# Tuning an antibody Fv against a Bacteroidota winged helix-turn-helix protein

The antibody covers a patch of helix, loop and strand on its target, a winged helix-turn-helix domain-containing protein from Bacteroidota. The helices and adjoining loop present a largely polar face rich in lysine and glutamate, while the strands expose phenylalanines beside another lysine. All structures and binding effects described here are computed, and none has been measured.

Target sequence: MKDEIGINAGLIWQHINLKGECSLKTLKKELKLNDAKTNLALGWLTREGKIGSFEKEGEQIYFLIF

Starting Fv: VH: EVQLQQSGAELVRPGASVKLSCTASGFTLTNKNFHWVKQRPEQGLEWIGRIFARTGRTRYAPKFQDKATITADTSSNTAYLQLSSLTSEDTAVYYCTRLHVGSDDDEDYWGQGTTLTVSS VL: DIQMTQTTSSLSASLGDRVTISCRASQDINRYLNWYQQKPDGTVKLLIYYADSLESGVPSRFSGSGSGTDYSLTISNLEQEDIATYFCQQAYNLPFTFGGGTKLEIK

The predicted pose of the binder on its target:
Amino acid sequence: MKDEIGINAGLIWQHINLKGECSLKTLKKELKLNDAKTNLALGWLTREGKIGSFEKEGEQIYFLIF
Amino acid sequence: EVQLQQSGAELVRPGASVKLSCTASGFTLTNKNFHWVKQRPEQGLEWIGRIFARTGRTRYAPKFQDKATITADTSSNTAYLQLSSLTSEDTAVYYCTRLHVGSDDDEDYWGQGTTLTVSS
Amino acid sequence: DIQMTQTTSSLSASLGDRVTISCRASQDINRYLNWYQQKPDGTVKLLIYYADSLESGVPSRFSGSGSGTDYSLTISNLEQEDIATYFCQQAYNLPFTFGGGTKLEIK
């Protein structure tokens, strides 16, 4: 099993860095990742303290911590 | 009702600094990216930069890196654009906006614009 | 930086006409292309986002098309209120950039 989670975490981090905070739905759509891959990568970033989140209208929005 | 209300026109001398404001109503600024855009007479629009108010994280166009400082005050629901070392090239209308940057962002709202005139 | 080019800076048309405004990006922007209308009083409104999605409240006579580097805005059945300057803007990469604008006049 390669470290696909780490690769996807890097892609998510870069996307938020470029476009600003965005939702799980947006990340899945724009990076062409399914729920499982996206949530595993978000978990990776959260565990490393690299992202935070908040709820907006029933949806989680992610932003970078620096 | 969502609205972005900008501060009034400014007339300033070269070399001075100015701080323009943009107050949001109908929504909370804290969890939003806010953008500033410059328009000189008879010219196109130039993106200056953005701020994510919750963290204060900013991104700037390289051209404005040493000219502009974007800040936000979540307690007053207001974003700011500070311009330093003013020259005639800074004479422009400045807009604050919720610029669309993805395929499903929230409504796009623009402030009414603030005219800045830099004159001796 | 991604250059956005609107080669037509001014365009004259008659009421009821169909007009098309072109916008070209210096590289593929993957449909991250918006169209804005700026009225003579300075008011700016979003018309089209993500190349062809109509913003809420915008008349259906406005439409967008394109992909890759080439995009266009079409206004069908031109009305007096459509006198404005139209800007394209890419949201693909930083810095976000705008076209030079196309001023639409009614003759």
């Amino acid at each position: 099993m390669k470290d696909e989670i780490g690769i996807n975490a890097g892609l998510i981090w870069q996307h938020i860095n470029l476009k600003g905070e965005c939702s799980l739905k947006t990340l899945k759509k724009e990076l062409k990742l399914n729920d499982a891959k996206t949530n595993l990568a978000l978990g990776w970033l959260t565990r490393e303290g690299k992202i935070g989140s908040f709820e907006k209208e029933g949806e989680q929005i992610y932003f970078l911590i620096f | 009702e969502v609205q972005l209300q900008q501060s009034g026109a400014e007339l300033v001398r070269p070399g001075a600094s100015v701080k323009l404001s943009c107050t949001a109503s109908g929504f909370t600024l804290t969890n939003k990216n806010f953008h500033w855009v410059k328009q000189r007479p008879e010219q196109g629009l130039e993106w200056i930069g953005r701020i994510f108010a919750r963290t204060g994280r900013t991104r700037y166009a390289p051209k404005f890196q040493d000219k502009a400082t974007i800040t936000a005050d979540t307690s007053s629901n207001t974003a700011y654009l500070q311009l330093s070392s003013l020259t005639s090239e800074d004479t422009a209308v400045y807009y604050c906006t919720r610029l669309h940057v993805g395929s499903d962002d929230d409504e796009d709202y623009w402030g009414q614009g603030t005219t800045l005139t830099v004159s001796s | 930086d991604i250059q956005m080019t609107q080669t037509t800076s001014s365009l004259s048309a008659s009421l009821g006409d169909r007009v098309t405004i072109s916008c070209r990006a210096s590289q593929d922007i993957n449909r991250y292309l918006n169209w804005y209308q700026q009225k003579p009083d300075g008011t700016v409104k979003l018309l089209i986002y993500y190349a062809d999605s109509l913003e809420s409240g915008v008349p259906s006579r406005f439409s967008g098309s394109g992909s890759g580097t080439d995009y266009s805005l079409t206004i069908s059945n031109l009305e007096q209120e459509d006198i404005a300057t139209y800007f394209c803007q890419q949201a693909y990469n930083l810095p976000f950039t705008f076209g030079g604008g196309t001023k639409l006049e009614i003759k």

Numbering runs sequentially along each chain and follows no antibody scheme. Antibody residues are labelled heavy-chain or light-chain, and all others belong to the target. Each round makes one change to the current lead, initially the starting Fv, and is judged against it.

## Round 1: heavy-chain Ser103 to Gly

This change is predicted to be harmful. The serine, in CDR-H3, hydrogen bonds to the target's Glu30 through both its backbone and its side chain. Glycine removes the hydroxyl and makes the loop more flexible, either of which could matter. The variant has no reliable pose, however, so its contacts cannot be read. The serine stays.

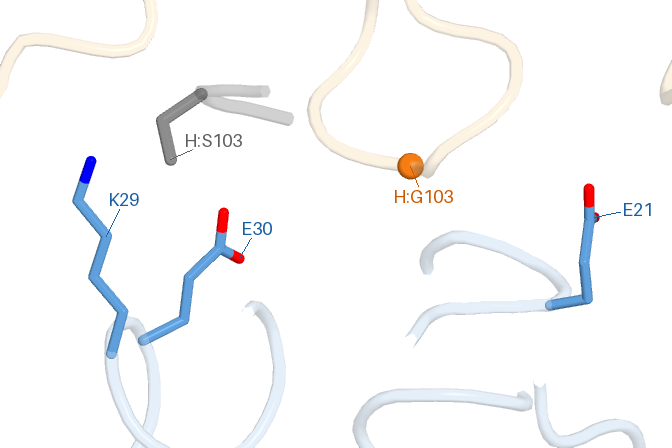
Heavy-chain Ser103 to Gly, overlaid on the earlier pose near Glu21, Lys29 and Glu30, with the old side chain gray, the new one orange and target residues blue. Dashes in these pictures mark polar contacts in a single prediction; a bond that most other predictions lack is treated as absent in the text.

## Round 2: heavy-chain Asn31 to Asp

Predicted affinity falls. This CDR-H1 asparagine rests against the target's Phe54. Aspartate has almost the same shape, but its short side chain may hold a charge uncomfortably close to the ring. That is only a guess, since the variant's placement is uncertain, and the lead keeps asparagine.

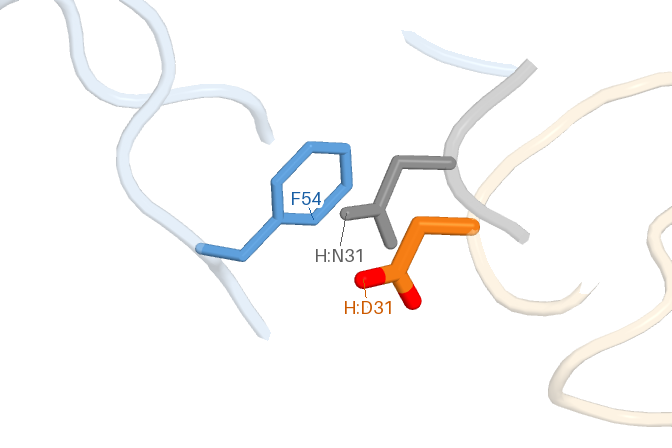
Heavy-chain Asn31 to Asp, shown with the target's Phe54.

## Round 3: heavy-chain Asn33 to Leu

The modelled interface deteriorates. Asparagine at this CDR-H1 position hydrogen bonds to Glu21 in the target's loop, which leucine cannot do with its side chain. Losing that bond may be costly in this version of the antibody, but there is no trustworthy pose to show what the leucine does instead. The starting Fv remains the lead.

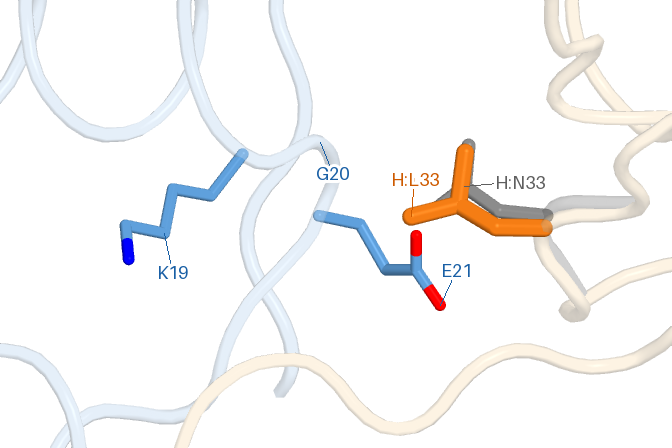
Heavy-chain Asn33 to Leu, superimposed on the earlier pose beside Lys19, Gly20 and Glu21.

## Round 4: light-chain Tyr32 to Trp

Tryptophan is predicted to be harmless, with no real gain. The CDR-L1 tyrosine lies against Glu30 and hydrogen bonds to it. The larger ring gives up that bond but covers both Lys19 and Glu30. Elsewhere, heavy-chain Ser103 meets Gly20, and heavy-chain Arg98 is no longer close to the like-charged Lys56. Broader packing plausibly offsets the missing bond, and the tyrosine is retained.

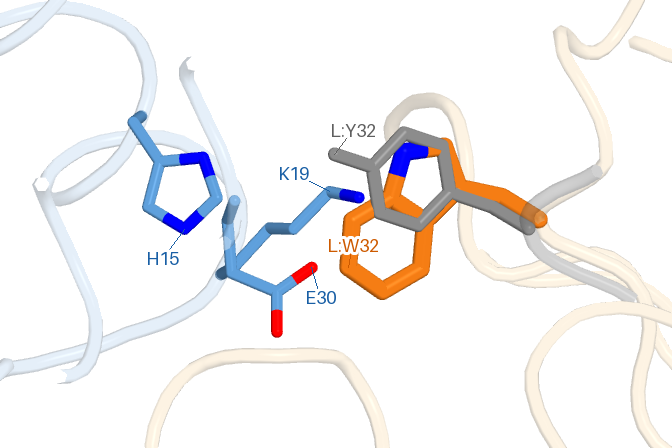
Light-chain Tyr32 to Trp near His15, Lys19 and Glu30, with the old binder laid onto the new pose.

## Round 5: heavy-chain Lys32 to Tyr

Predicted affinity rises. The original CDR-H1 lysine puts a positive charge close to the target's Lys56, whereas the neutral tyrosine only brushes Lys56 and Glu21. Heavy-chain Arg98 also ceases to crowd Lys56, and heavy-chain Asp104 now rests on Thr26.

With so little contact from the new ring, relief of charge repulsion is the likeliest explanation. A residue can be worth replacing simply because it is a poor neighbour. This variant becomes the current lead.

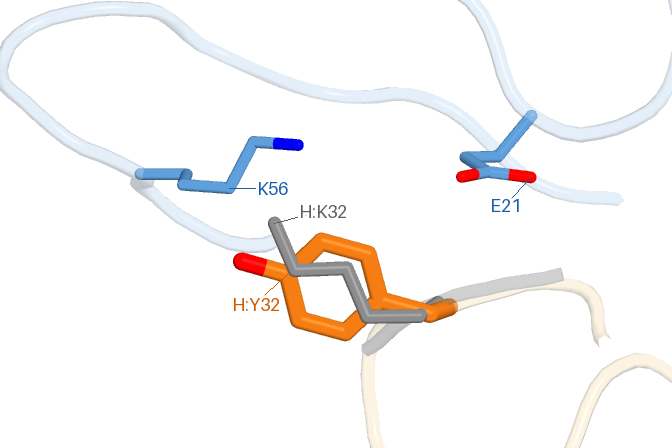
Heavy-chain Lys32 to Tyr, with the target's Glu21 and Lys56.

## Round 6: heavy-chain Asn31 to Glu

Predicted affinity holds steady. Glutamate keeps the asparagine's contact with Phe54 and also reaches Lys56, though without forming a salt bridge. Negative charge alone therefore seems not to explain the aspartate result in round 2. The extra methylene may carry the charge clear of the ring, although the neighbouring residue also differs between the two rounds. The change is not carried forward.

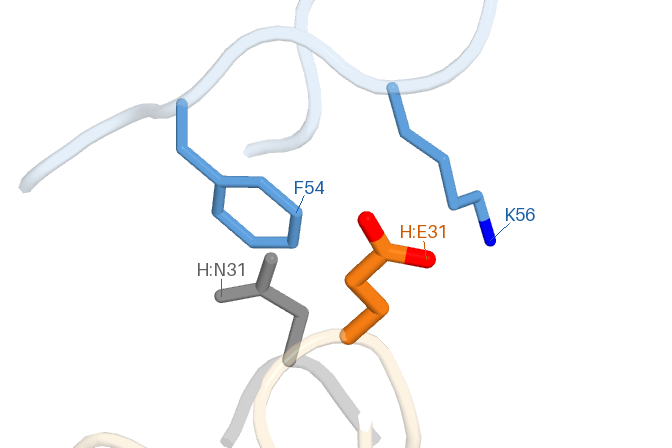
Heavy-chain Asn31 to Glu, alongside Phe54 and Lys56.

## Round 7: light-chain Tyr92 to Asn

This substitution is predicted to boost binding. Both the old and new CDR-L3 side chains only graze Leu18 and Lys19, and the one difference elsewhere is that heavy-chain Asp104 stops packing against Thr26. These contacts do not account for the gain. A smaller polar residue might let the loop settle more comfortably, but that is speculation. The asparagine joins heavy-chain Tyr32 in the current lead.

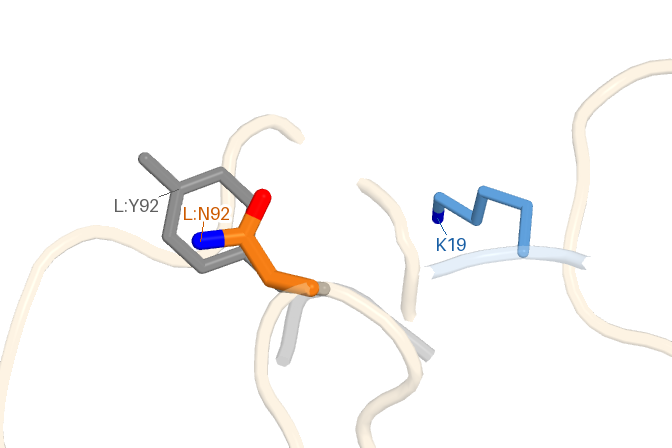
Light-chain Tyr92 to Asn, shown with the target's Lys19.

## Round 8: heavy-chain Arg50 to Met

The modelled interface deteriorates sharply. This CDR-H2 arginine hydrogen bonds to the backbone of Asn17 and Leu18, near the end of a target helix. Methionine makes only glancing contact with Leu18, and heavy-chain Arg57 loses its contact with Leu64 as well.

Backbone carbonyls at a helix end often lack partners, and arginine offers them several donors along with a positive charge. Methionine has much of the length but none of that chemistry, which suggests that these bonds anchor the interface. The arginine stays.

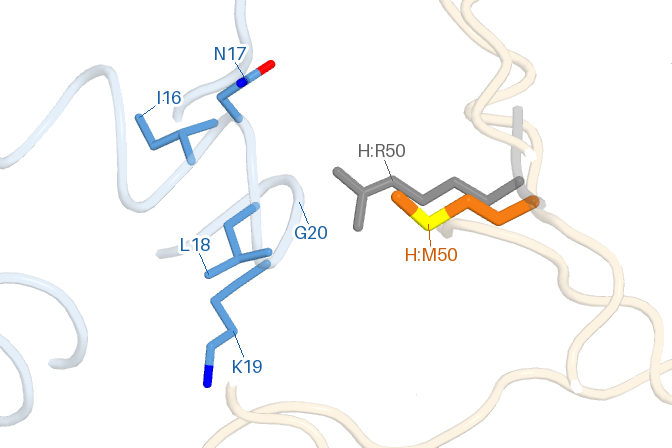
Heavy-chain Arg50 to Met, beside the target stretch from Ile16 to Gly20.

## Round 9: heavy-chain Asp106 to Gln

The swap is predicted to be harmless. The CDR-H3 aspartate forms a salt bridge with Lys56, while glutamine finds no lasting contact with the target. Meanwhile heavy-chain Tyr32 gains a hydrogen bond to Lys56, and heavy-chain Asp104 pairs with Lys29. These may compensate, or the original bridge may be worth little, as is common for charge pairs near solvent. The lead is unchanged.

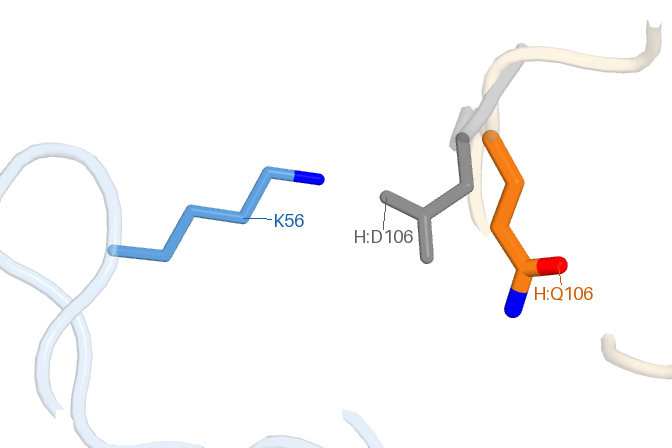
Heavy-chain Asp106 to Gln, with the target's Lys56.

## Round 10: heavy-chain Ser103 to Tyr

Tyrosine here is predicted to diminish binding. In the current lead, the serine sits against Glu30 and hydrogen bonds to it through both backbone and side chain. Tyrosine keeps the backbone bond and packs against Lys29 and Glu30, but the side-chain bond disappears.

Glycine and tyrosine differ greatly in size, yet neither can put a hydroxyl where serine does. That short-range hydroxyl is probably what the site rewards, and serine is kept.

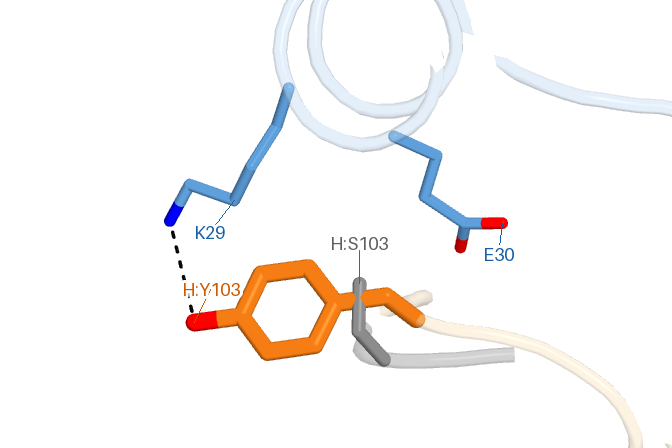
Heavy-chain Ser103 to Tyr, next to Lys29 and Glu30.

## Round 11: light-chain Leu94 to Ile

Predicted affinity hardly moves. Either side chain at this CDR-L3 position packs against the target's Leu18. The hydrophobic contact apparently tolerates a shift in branching, so the lead continues with leucine.

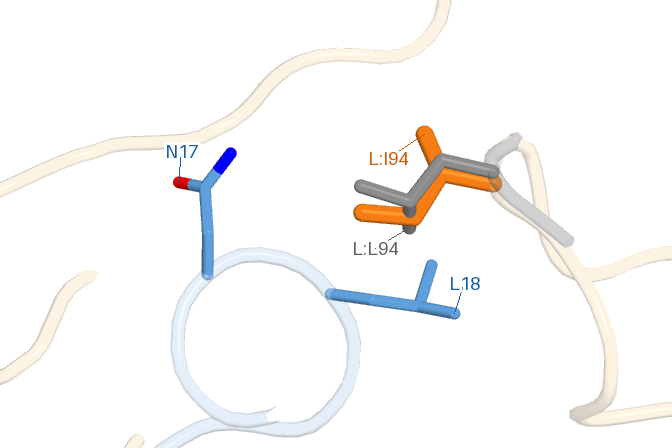
Light-chain Leu94 to Ile, near Asn17 and Leu18.

## Round 12: light-chain Asn93 to Asp

The modelled interface neither improves nor deteriorates appreciably. Asparagine and aspartate both skim Leu18 from CDR-L3, and the added charge finds no target partner. The position looks peripheral, and the change is not adopted.

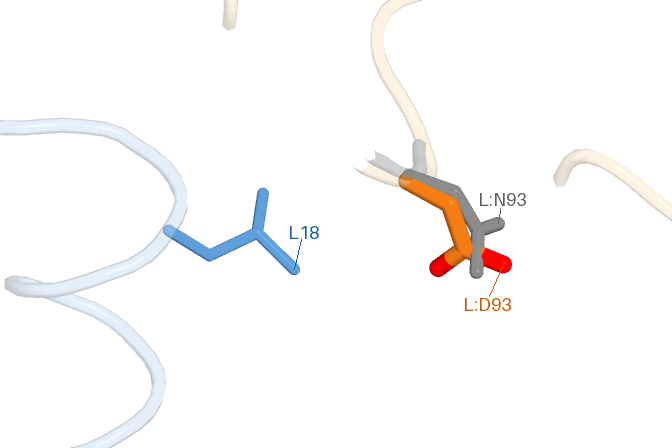
Light-chain Asn93 to Asp, shown with the target's Leu18.

## Round 13: heavy-chain Asp106 to Glu

Lengthening this side chain is predicted to be harmless. Glutamate retains the charge but loses the salt bridge, making only slight contact with Lys56. Heavy-chain Asp104 now packs against Thr26 and comes close to the like-charged Glu30.

Two replacements have now broken the bridge without a clear predicted cost, which suggests it is dispensable. Neither offers an advantage, so aspartate remains.

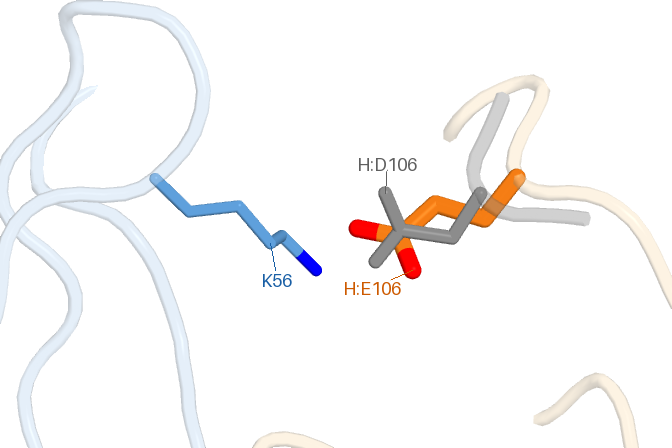
Heavy-chain Asp106 to Glu, with the target's Lys56.

## Round 14: light-chain Tyr32 to Glu

Predicted affinity falls with this change. In the current lead, the tyrosine lies across Lys19 and Glu30 and hydrogen bonds to the latter. Glutamate gains a salt bridge to Lys19 but places its charge near Glu30. Heavy-chain Val101 also loses its backbone hydrogen bond to Lys19, while heavy-chain Asp104 picks up contact with Thr26.

Together with the tryptophan result, this suggests that a neutral aromatic ring suits the mixed charges here, packing on both without repelling either. The tyrosine stays.

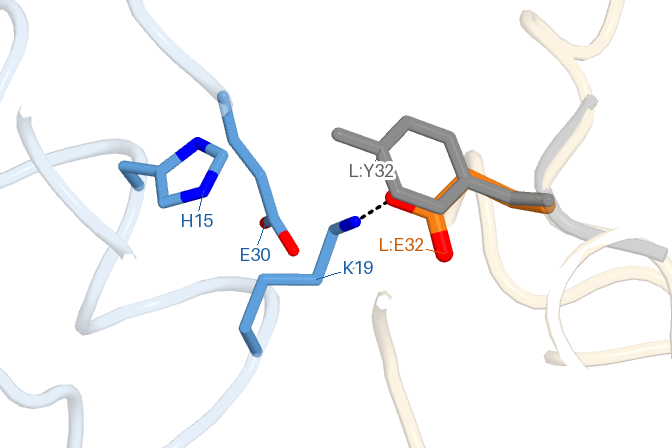
Light-chain Tyr32 to Glu, among His15, Lys19 and Glu30.

## Round 15: heavy-chain Asn33 to Leu

On the current lead, this change is predicted to be helpful. Leucine trades the hydrogen bond to Glu21 for packing against Gly20 and Glu21, where glycine's lack of a side chain leaves room for a close approach. Heavy-chain Tyr32 now settles against Lys56, and heavy-chain Phe52 exchanges contact with Glu21 for contact with Phe54.

The same substitution was predicted to be harmful in round 3, before heavy-chain Tyr32 and light-chain Asn92 were present. The adjacent tyrosine is the more obvious reason for the reversal, but no variant separates the two. The leucine is carried forward.

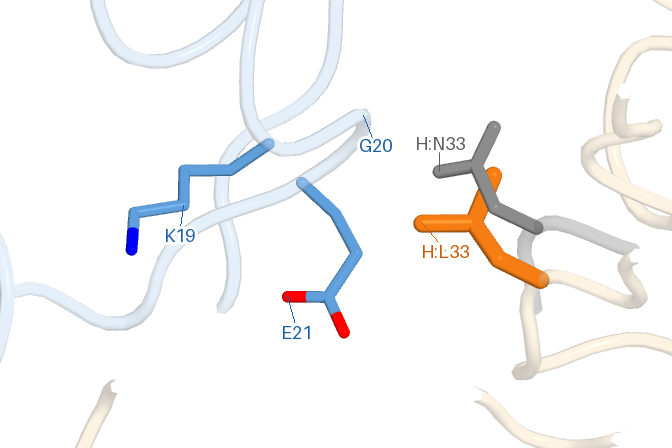
Heavy-chain Asn33 to Leu, with Lys19, Gly20 and Glu21.

## The resulting design

The best design combines heavy-chain Lys32 to Tyr, heavy-chain Asn33 to Leu and light-chain Tyr92 to Asn. Its predicted binding is far better than that of the starting Fv, and its interface is modelled with confidence.

Final Fv: VH: EVQLQQSGAELVRPGASVKLSCTASGFTLTNYLFHWVKQRPEQGLEWIGRIFARTGRTRYAPKFQDKATITADTSSNTAYLQLSSLTSEDTAVYYCTRLHVGSDDDEDYWGQGTTLTVSS VL: DIQMTQTTSSLSASLGDRVTISCRASQDINRYLNWYQQKPDGTVKLLIYYADSLESGVPSRFSGSGSGTDYSLTISNLEQEDIATYFCQQANNLPFTFGGGTKLEIK

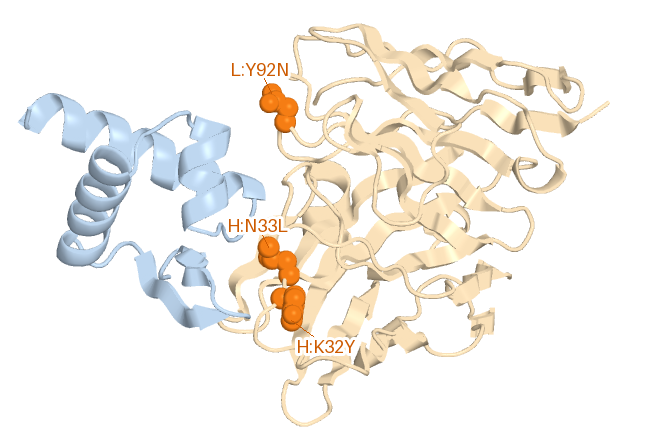
The whole final complex, with the target pale blue, the binder pale orange and side chains that differ from the start as orange spheres.

## What this target wants from a binder

The predictions favor hydrogen-bond donors along the backbone from Asn17 to Lys19, supplied above all by heavy-chain Arg50. Around Lys19 and Glu30, they favor a small hydroxyl at heavy-chain position 103 and a neutral aromatic at light-chain position 32.

Near Lys56, neutral heavy-chain Tyr32 is preferred to lysine. Heavy-chain Leu33 suits Gly20 and Glu21, though its benefit appears only with the other two retained changes in place. At light-chain position 92, asparagine is favored over tyrosine for reasons that remain unclear.

The target's Leu18 accepts either leucine or isoleucine at light-chain position 94. In the model, heavy-chain Phe52, Arg54 and Thr55 cover the Phe54 and Phe63 patch, while heavy-chain Arg57 and Arg59 hydrogen bond to Asn17, but none of these was varied.

The predictions argue against a lysine facing Lys56, an acid at light-chain position 32, aspartate at heavy-chain position 31, and giving up the side-chain hydrogen bonds of heavy-chain Arg50 or Ser103. Salt bridges alone are a poor guide here: one can be lost with little predicted cost, and another gained while predicted affinity falls.